# Fitting an antibody to a tail assembly chaperone

The surface this antibody covers is mostly helical, with hydrophobic side chains lying among glutamines, an asparagine and glutamates. It belongs to a tail assembly chaperone from Actinoplanes rishiriensis, and the sequence used may be a single domain of that protein.

Target sequence: MPSFSLDDIRCAAEAKYGSTDIDLGSRIVKLLNPLRLPKTRRLALVAVQEKLNTEGADQEALLSEALTLVAESSPAAKALMSAVGDDLAVLVEIFARYSEGTQAGEASPSAG

Starting antibody Fv: VH: EVQLVESGGGLVQPGGSLRLSCAASGFTFSKYYMSWVRQAPGKGLEWVSLILDERLPLYADSVKGRFIISRDNSKNTLYLQMNSLRAEDTAVYYCARLLNFRGMDVWGQGTTVTVSS VL: DIQLTQSPSFLSASVGDRVTITCRASQGFLANFAWYQQKPGKAPKLLIYGAKNLQSGVPSRFSGSGSGTEFKLTISSLQPEDFATYYCQQINWGMRITFGQGTRLEIK

Folding the sequences together gives this model.
């Protein structure tokens, strides 16, 4: 059996499960494929999805929370949320682009 | 009792326009996304449009640029302005209430739009 | 857009049978997944939301399962009132909605 370096395996995963990149002008923020998220963030996304199914849920806050969970880092999430502000239409459009980038057959917290 | 009642369907020529209305009652209208879903004769369901407020109208690609969804929360009424109508727009049009991302839990009985020469 | 493909498109079954309808999504990042029942001349009725949660007033013989790109609706023991067309639906995080093409369930 041939051996593979961990770095080669990571590069293959990055190529196959690419991020959605948002250009803020000052930096690029990466939104990670759900398969590239740590388990704790994947579980938190499932919790957000379950809250979206409840009556009286604050959709804008929950979508904002989901956005911060899929960003590559806390500083990236903060930069993105600062740039988006209170613009729900922008938030929804970012998620539309992110959703289109998710590959078929990958684990998804939205599948509930 | 929660109800949605569609109106405004009819026969129209290709290239024409039509405005659909949906009267809502029995719930706090402003708290729900409202949606239009259509069904061509003998065919399946097709999502048309969704709105929470004027900042967030969303459309299926097949109707974008031709249809305008709007709502008047003071009248508990949802609207669909349909312009540049085509034969493939012929369908029963349903008004539906969407609770966040849960699904469409209340539907009207539909209004029929026929686009024919 | 996310495509939903149901199988089978048509199913003939008897009262008392166990029936399973499958829906496959072309992409896996969905905010919600639902099943609807529609009888001729009537509006659709929500059966299942969140892939597995039974809508209020829906009989317990209906159940939903699945995650990712594959979802199933099961009717454990068909009743005469269950002969209808069934649609799956997804809502993605960008609030775009699609339906499956439908599965018509008829009496054998």
């Amino acid at each position: 059996m041939p051996s593979f370096s961990l770095d080669d395996i990571r590069c293959a995963a990055e190529a196959k499960y690419g991020s959605t990149d948002i250009d803020l002008g000052s930096r690029i923020v990466k939104l990670l494929n759900p398969l590239r998220l740590p388990k704790t963030r994947r579980l938190a996304l499932v919790a957000v999805q379950e809250k979206l199914n409840t009556e009286g849920a604050d959709q804008e806050a929950l979508l904002s929370e989901a956005l911060t969970l899929v960003a590559e880092s806390s500083p990236a999430a903060k930069a993105l949320m600062s740039a988006v502000g209170d613009d729900l239409a922008v938030l929804v459009e970012i998620f539309a682009r992110y959703s289109e980038g998710t590959q078929a057959g990958e684990a998804s917290p939205s599948a509930g | 009792e929660v109800q949605l009642v569609e109106s405004g369907g009819g026969l129209v020529q290709p290239g024409g326009s039509l405005r659909l209305s949906c009267a809502a009652s029995g719930f706090t209208f402003s708290k729900y996304y409202m949606s239009w879903v259509r069904q061509a004769p003998g065919k399946g369901l097709e999502w048309v449009s969704l709105i929470l407020d004027e900042r967030l109208p969303l459309y299926a690609d097949s109707v974008k640029g031709r249809f305008i969804i709007s709502r008047d929360n003071s009248k508990n009424t949802l609207y669909l302005q349909m312009n540049s109508l085509r034969a493939e727009d012929t369908a029963v049009y349903y008004c539906a209430r969407l609770l966040n991302f849960r699904g469409m839990d209340v539907w009207g009985q539909g209004t029929t739009v026929t686009v024919s020469s | 857009d996310i495509q939903l493909t149901q199988s089978p498109s048509f199913l003939s079954a008897s009262v008392g049978d166990r029936v399973t309808i499958t829906c496959r999504a072309s992409q896996g990042f969905l905010a919600n997944f639902a099943w609807y029942q529609q009888k001729p001349g009537k509006a659709p009725k929500l059966l299942i939301y969140g892939a597995k949660n039974l809508q209020s007033g829906v009989p317990s013989r209906f159940s939903g399962s699945g995650s990712g790109t594959e979802f199933k609706l099961t009717i454990s023991s068909l009743q005469p009132e269950d002969f209808a067309t069934y649609y799956c639906q997804q809502i993605n995080w960008g609030m775009r909605i699609t339906f499956g093409q439908g599965t018509r369930l008829e009496i054998k």

Residues are numbered sequentially along each chain, not by an antibody convention. All structures and effects on binding are computed estimates, and none has been tested experimentally. Each variant is compared with the parent sequence, the best design up to that point.

## The CDR-H3 and CDR-L1 loops

What happens when heavy-chain L99K in CDR-H3 is combined with light-chain F29E in CDR-L1? Predicted binding is much weaker. In the parent sequence, heavy-chain Leu99 has no stable contact, while light-chain Phe29 rests against target Pro34, Phe95, Tyr98 and Pro109. Glutamate may suit that nonpolar patch poorly, but the variant cannot be placed reliably and neither edit can be singled out.

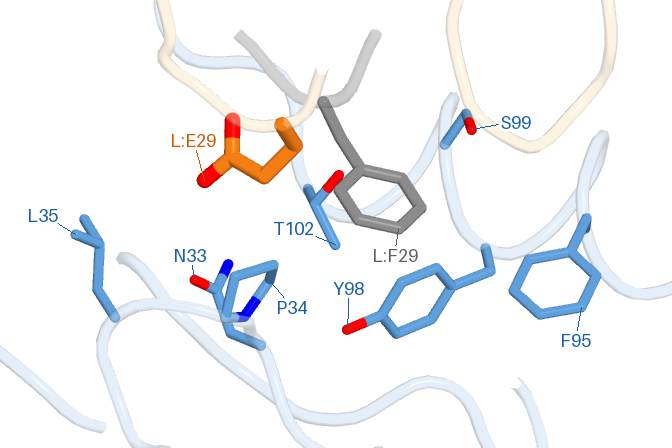
Light-chain F29E near target Pro34, Phe95 and Tyr98, with the old side chain in gray, the new one in orange and target residues in blue. The close-ups each come from a single predicted structure, whose polar contacts are dashed; the text goes by what most predictions agree on, which may be fewer bonds.

How does light-chain N32G, also in CDR-L1, affect the complex? It is predicted to destabilize it. Asn32 hydrogen-bonds to target Asn53, whereas glycine only grazes target Gln49. Light-chain Met95 also loses contact with target Val92. A side chain at position 32 seems to help hold the light chain in place.

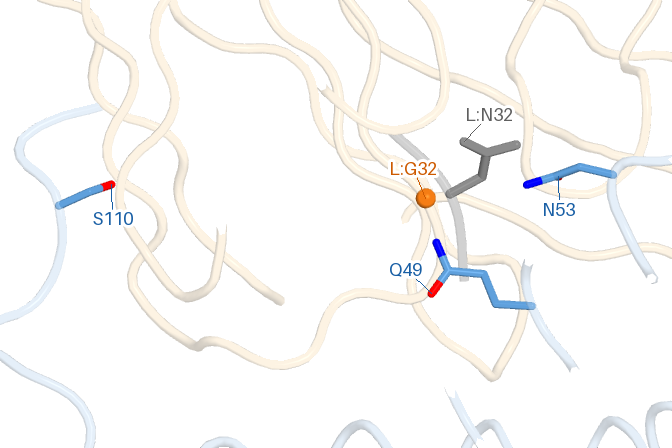
Light-chain N32G with target Gln49 and Asn53.

What follows from heavy-chain N100G and F101Y, neighbors in CDR-H3? The modelled interface improves. Glycine gives up the hydrogen bonds from Asn100 to target Gln59 and the Thr54 backbone. Tyr101 loses the phenylalanine's contact with target Leu63, but still lies against target Leu52 and Gln59 and adds a hydrogen bond to Gln59. A ring with a polar tip plausibly suits this mixed surface, though glycine may also help the loop settle. Both edits are carried forward.

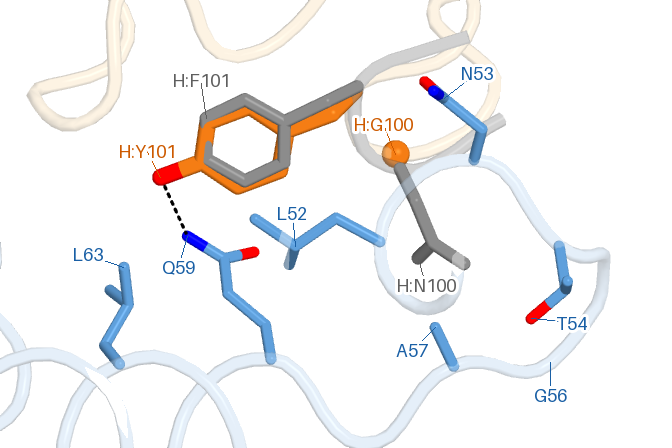
Heavy-chain N100G and F101Y with target Leu52, Thr54, Gln59 and Leu63.

## The light-chain loops and the hydrophobic patch

What is the effect of light-chain G94P in CDR-L3? The variant is a far poorer predicted binder, with no dependable binding geometry. Gly94 skims target Val92, Phe95, Ala96 and Ser99. Proline adds bulk and restricts the backbone, either of which could upset so close an approach.

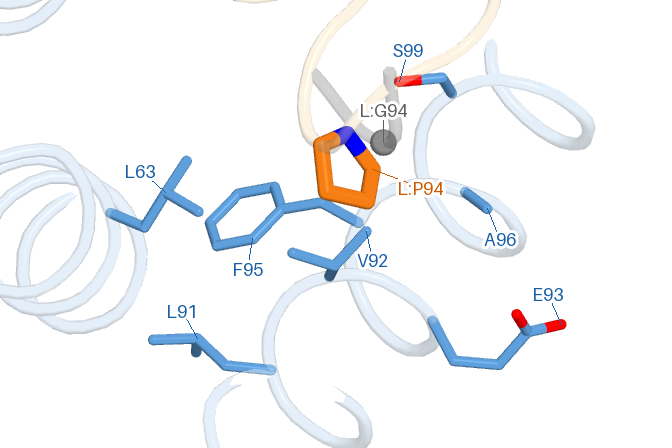
Light-chain G94P laid onto the parent's pose, with target Val92, Phe95, Ala96 and Ser99.

How do light-chain G28T and F29L fare together in CDR-L1? Predicted binding is sharply reduced. In the parent sequence, the Gly28 backbone hydrogen-bonds to target Ser108, and Phe29 meets target Pro34, Tyr98, Ser99 and Pro109. Threonine could stiffen the loop and leucine lacks a flat ring, but with no trustworthy model of the complex, either may be responsible.

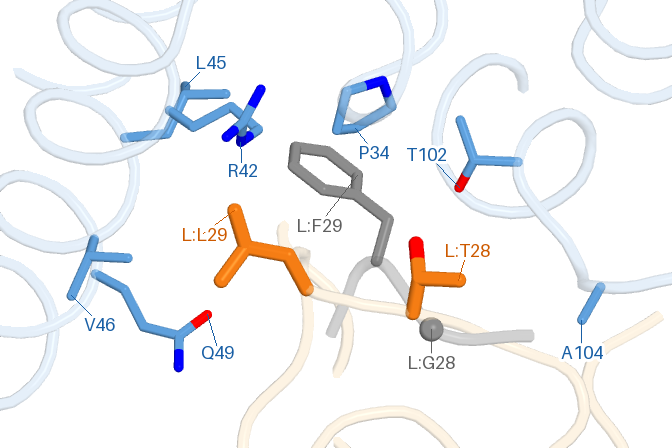
Light-chain G28T and F29L near target Pro34, Leu45 and Thr102.

What do heavy-chain Y101R and light-chain F29N do as a pair? They are predicted to destabilize the complex severely, leaving its arrangement uncertain. The edits remove one ring from target Leu52 and Gln59 and another from target Pro34 and Tyr98. More polar side chains probably cover these surfaces less well, although the two effects cannot be separated.

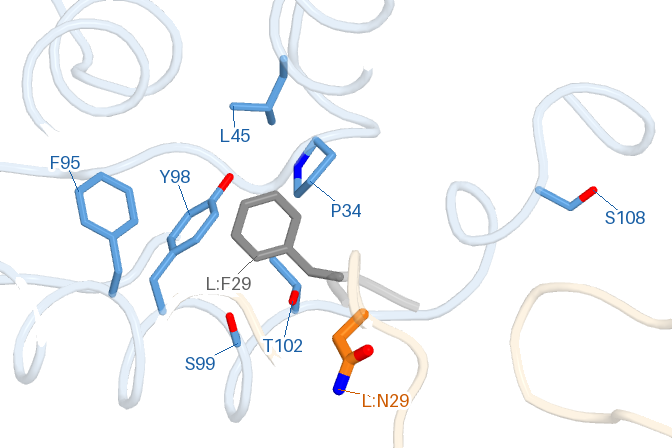
Light-chain F29N near target Pro34, Tyr98 and Ser99.

What comes of light-chain W93F in CDR-L3? Predicted binding is stronger. Both rings sit among target Val48, Gln49, Leu52, Ala66 and Phe95, but phenylalanine reaches target Leu63 in place of Leu45. The antibody shifts: light-chain Leu30 now meets target Leu45 and Phe95, while light-chain Phe29 trades target Tyr98 and Ser99 for Arg42. The smaller ring appears to fit this pocket better and let CDR-L1 reseat. W93F joins the parent sequence.

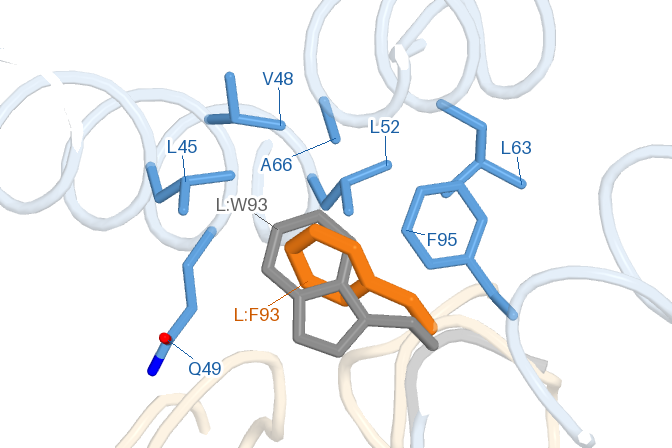
Light-chain W93F among target Leu45, Val48, Leu52, Leu63, Ala66 and Phe95.

## The surface around target Gln49 and Gln59

What results from heavy-chain Y33F in CDR-H1 with light-chain L30P in CDR-L1? The modelled interface deteriorates. Heavy-chain Tyr33 packs against and hydrogen-bonds to target Gln59, whereas phenylalanine only brushes target Leu88. Heavy-chain Tyr101 loses Gln59 too. Light-chain Pro30 makes a backbone hydrogen bond to target Gln49 as light-chain Ala31 loses its own, and it gives up the leucine's contacts with target Leu45, Phe95 and Tyr98. Both sites may contribute.

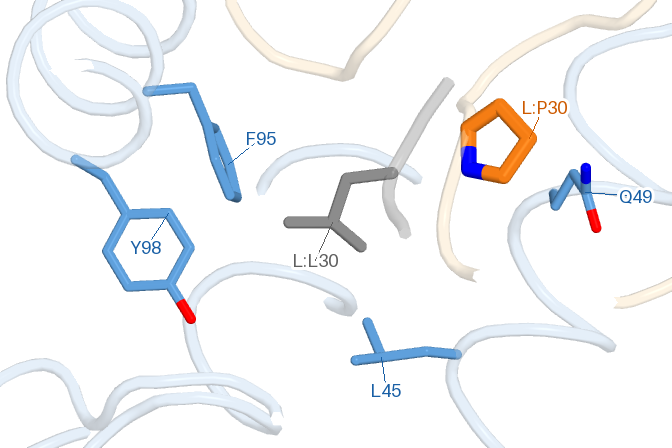
Light-chain L30P with target Leu45, Gln49, Phe95 and Tyr98.

Where do light-chain L30Q and G94W leave the design? Predicted binding is far weaker, and no reliable complex emerges. Glutamine brings a polar amide to the hydrophobic spot that Leu30 occupies, and tryptophan brings a large ring to where Gly94 skims target Val92, Phe95 and Ala96. Either mismatch could account for the result.

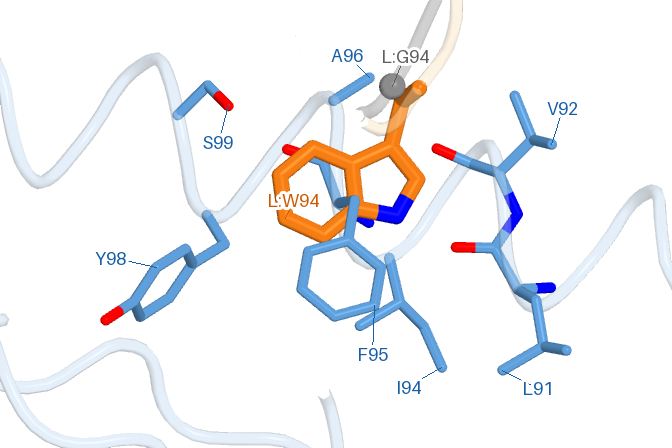
Light-chain G94W laid onto the parent's pose, with target Val92, Phe95 and Ala96.

How does the design respond to heavy-chain R55G in CDR-H2 with light-chain N32H in CDR-L1? It becomes a better predicted binder. Heavy-chain position 55 has no lasting contact before or after, though nearby heavy-chain Leu52 gains one with target Leu88. Light-chain His32 replaces the hydrogen bond to target Asn53 with one to the Gln49 backbone, and lies against target Gln49, Leu52 and Asn53. A polar ring able to both bond and pack is an appealing explanation, but R55G could contribute indirectly. Both edits are kept.

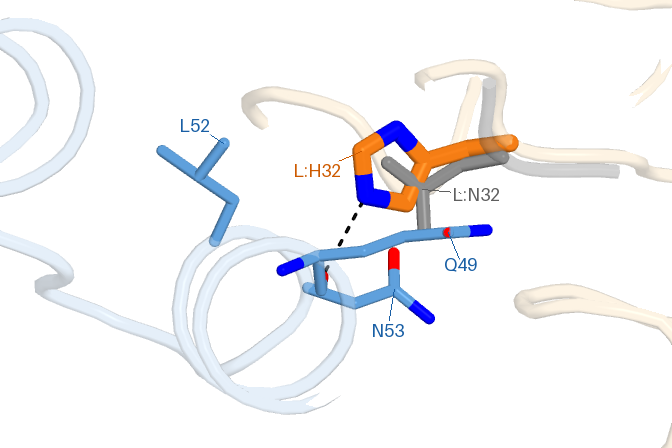
Light-chain N32H with target Gln49, Leu52 and Asn53.

What happens with heavy-chain Y101R alongside light-chain A31L? The modelled interface deteriorates greatly, and the antibody's position becomes unclear. Arginine removes the ring that meets target Leu52 and Gln59. Ala31 hydrogen-bonds to target Gln49 through its backbone, so a bulky leucine might crowd that approach. Both appearances of Y101R include a second edit, so its own cost is unknown.

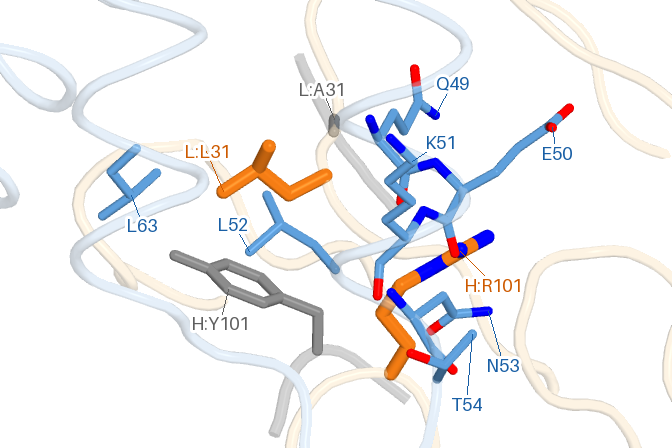
Heavy-chain Y101R and light-chain A31L laid onto the parent's pose, with target Gln49, Leu52 and Asn53.

What does heavy-chain Y33F do alone? Predicted binding is greatly reduced. Without its hydroxyl, the ring leaves target Gln59 for Leu88, the antibody shifts, and heavy-chain Tyr101 also loses its hydrogen bond to Gln59. Both variants carrying Y33F lose both bonds, which suggests that Tyr33 organizes this polar site.

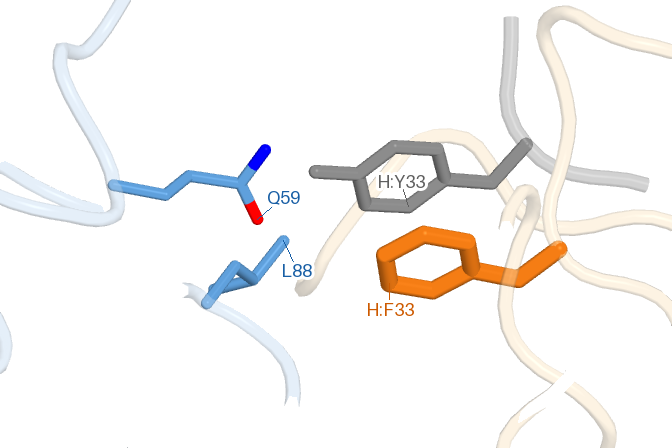
Heavy-chain Y33F with target Gln59 and Leu88.

## The light chain along the target's helical face

How does light-chain G94A change the picture? It is predicted to destabilize the complex strongly, with no clear docking position. Alanine adds just a methyl group where Gly94 passes target Val92, Phe95 and Ala96. There may be no room even for that, or the loop may need a backbone shape that only glycine adopts easily.

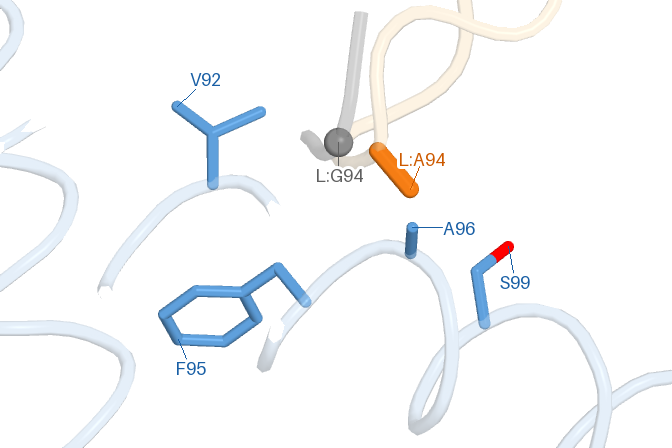
Light-chain G94A near target Val92, Phe95 and Ala96.

What is the outcome of light-chain A31S in CDR-L1 with light-chain R96W in CDR-L3? The variant is a much poorer predicted binder. Ser31 preserves the backbone hydrogen bond to target Gln49. Trp96, however, finds no stable contact, whereas arginine forms a salt bridge with target Glu93 and touches target Ala96. Losing the charge pair is the likelier cause, though it is not isolated here.

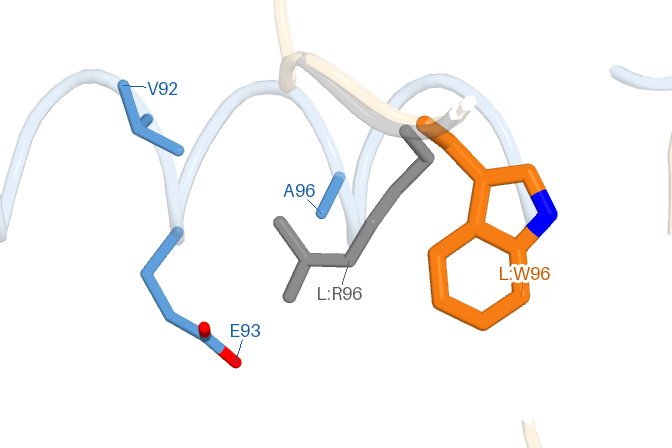
Light-chain R96W with target Val92, Glu93 and Ala96.

What does light-chain F29R do to the interface? Predicted binding is much weaker. Phe29 rests only on target Pro34 in this parent sequence. Arginine hydrogen-bonds to target Thr20 and the backbones of Gly18 and Tyr98, and lies along Asn33, Pro34, Tyr98, Ser99 and Thr102. Meanwhile, light-chain Arg96 switches its salt bridge from target Glu93 to Glu100, heavy-chain Leu52 leaves target Leu88, and light-chain Asp1 loses its backbone bond to target Gln103. The added contacts may not repay these losses or the cost of taking a charge out of water.

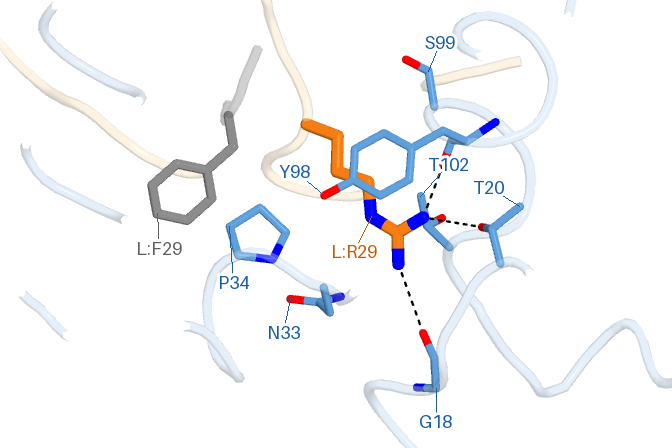
Light-chain F29R with target Gly18, Thr20, Pro34, Tyr98 and Thr102.

How does light-chain G94D fare? Predicted binding drops steeply, and the complex cannot be modelled with confidence. Aspartate would put a charge beside target Val92, Phe95 and Ala96. Since alanine and proline also do badly here, limited space or backbone shape is a more general explanation than charge.

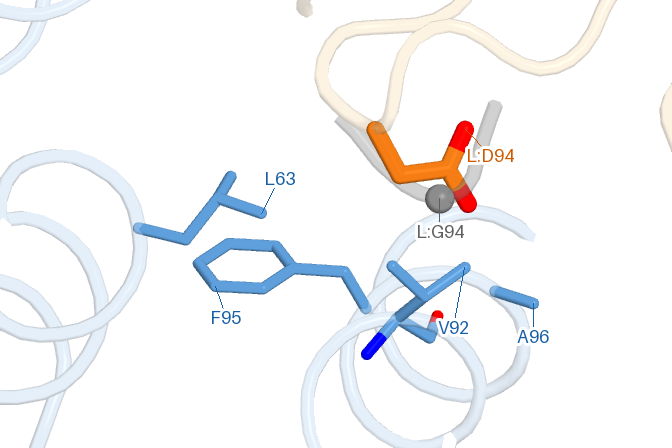
Light-chain G94D near target Val92, Phe95 and Ala96.

What follows from heavy-chain R102S in CDR-H3 with light-chain F93K in CDR-L3? The modelled interface deteriorates severely, and no convincing arrangement is found. In the parent sequence, Arg102 lies against target Asn53 and hydrogen-bonds to its backbone, which a short serine may not reach. Lysine would place a charge in the largely hydrophobic pocket that Phe93 fills. That looks costly, but the edits are not tested separately.

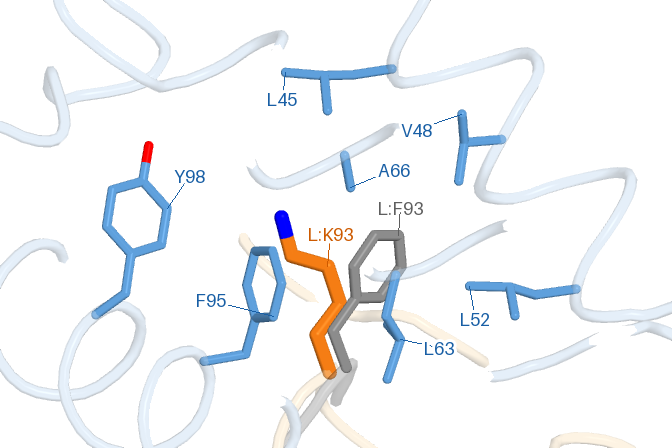
Light-chain F93K laid onto the parent's pose, with target Val48, Leu52, Leu63, Ala66 and Phe95.

What is the effect of light-chain L30I in CDR-L1? Predicted binding is reduced. Leucine nestles against target Leu45, Phe95 and Tyr98, while isoleucine only grazes target Gln49. Hydrogen bonds from light-chain Ala31 to target Gln49 and from heavy-chain Tyr101 to target Gln59 also disappear, and new CDR-H3 contacts apparently do not compensate. Isoleucine branches closer to the backbone, so shape seems to matter as well as hydrophobicity.

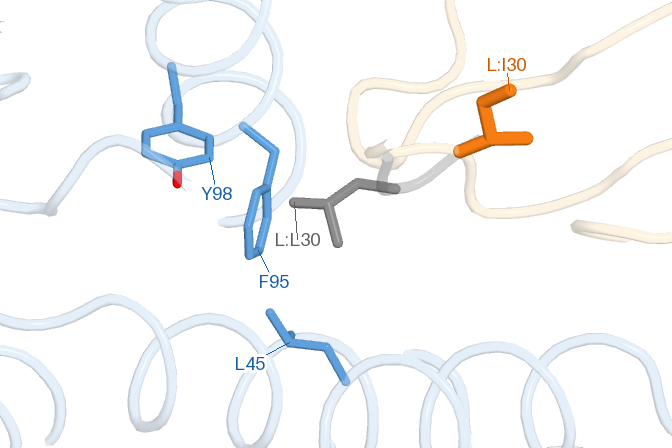
Light-chain L30I with target Leu45, Phe95 and Tyr98.

## The whole interface

The best design carries heavy-chain R55G, N100G and F101Y with light-chain N32H and W93F. Its predicted binding is far stronger than that of the starting antibody, and its interface is modelled with confidence.

Final sequence: VH: EVQLVESGGGLVQPGGSLRLSCAASGFTFSKYYMSWVRQAPGKGLEWVSLILDEGLPLYADSVKGRFIISRDNSKNTLYLQMNSLRAEDTAVYYCARLLGYRGMDVWGQGTTVTVSS VL: DIQLTQSPSFLSASVGDRVTITCRASQGFLAHFAWYQQKPGKAPKLLIYGAKNLQSGVPSRFSGSGSGTEFKLTISSLQPEDFATYYCQQINFGMRITFGQGTRLEIK

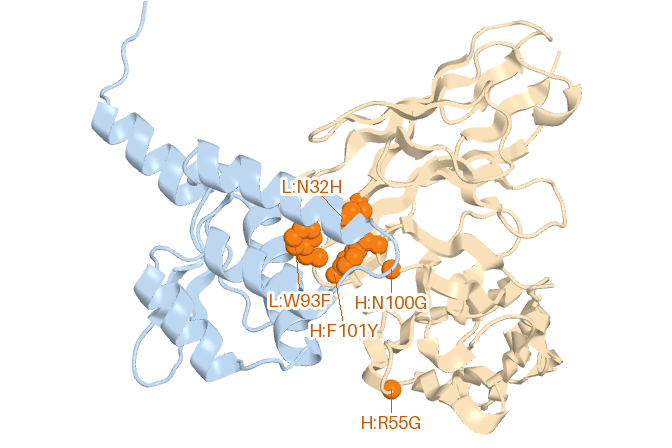
The final complex, with the target in pale blue, the antibody in pale orange and side chains that differ from the start as orange spheres.

The predictions favor a hydrophobic center supplied by the light chain. Phenylalanine at position 93 suits the pocket formed by target Val48, Leu52, Leu63, Ala66 and Phe95, and leucine at position 30 fits against target Leu45, Phe95 and Tyr98. Light-chain position 94 does best as glycine. Every variant that replaces light-chain Phe29, beside target Pro34, is a far poorer predicted binder, although only arginine is tested alone.

Around that center, the models favor rings that both pack and hydrogen-bond: heavy-chain Tyr33 and Tyr101 at target Gln59, and light-chain His32 at target Gln49. The best design also keeps heavy-chain Arg102 against target Asn53 and light-chain Arg96 paired with target Glu93. Support for Tyr101, His32 and both arginines comes from paired edits, so it is less direct.

The predictions argue against any side chain at light-chain position 94, against removing the hydroxyl of heavy-chain Tyr33 or the side chain at light-chain position 32, and against changing the shape of light-chain Leu30. They also disfavor charges on the hydrophobic patches, even where the new side chain makes more contacts.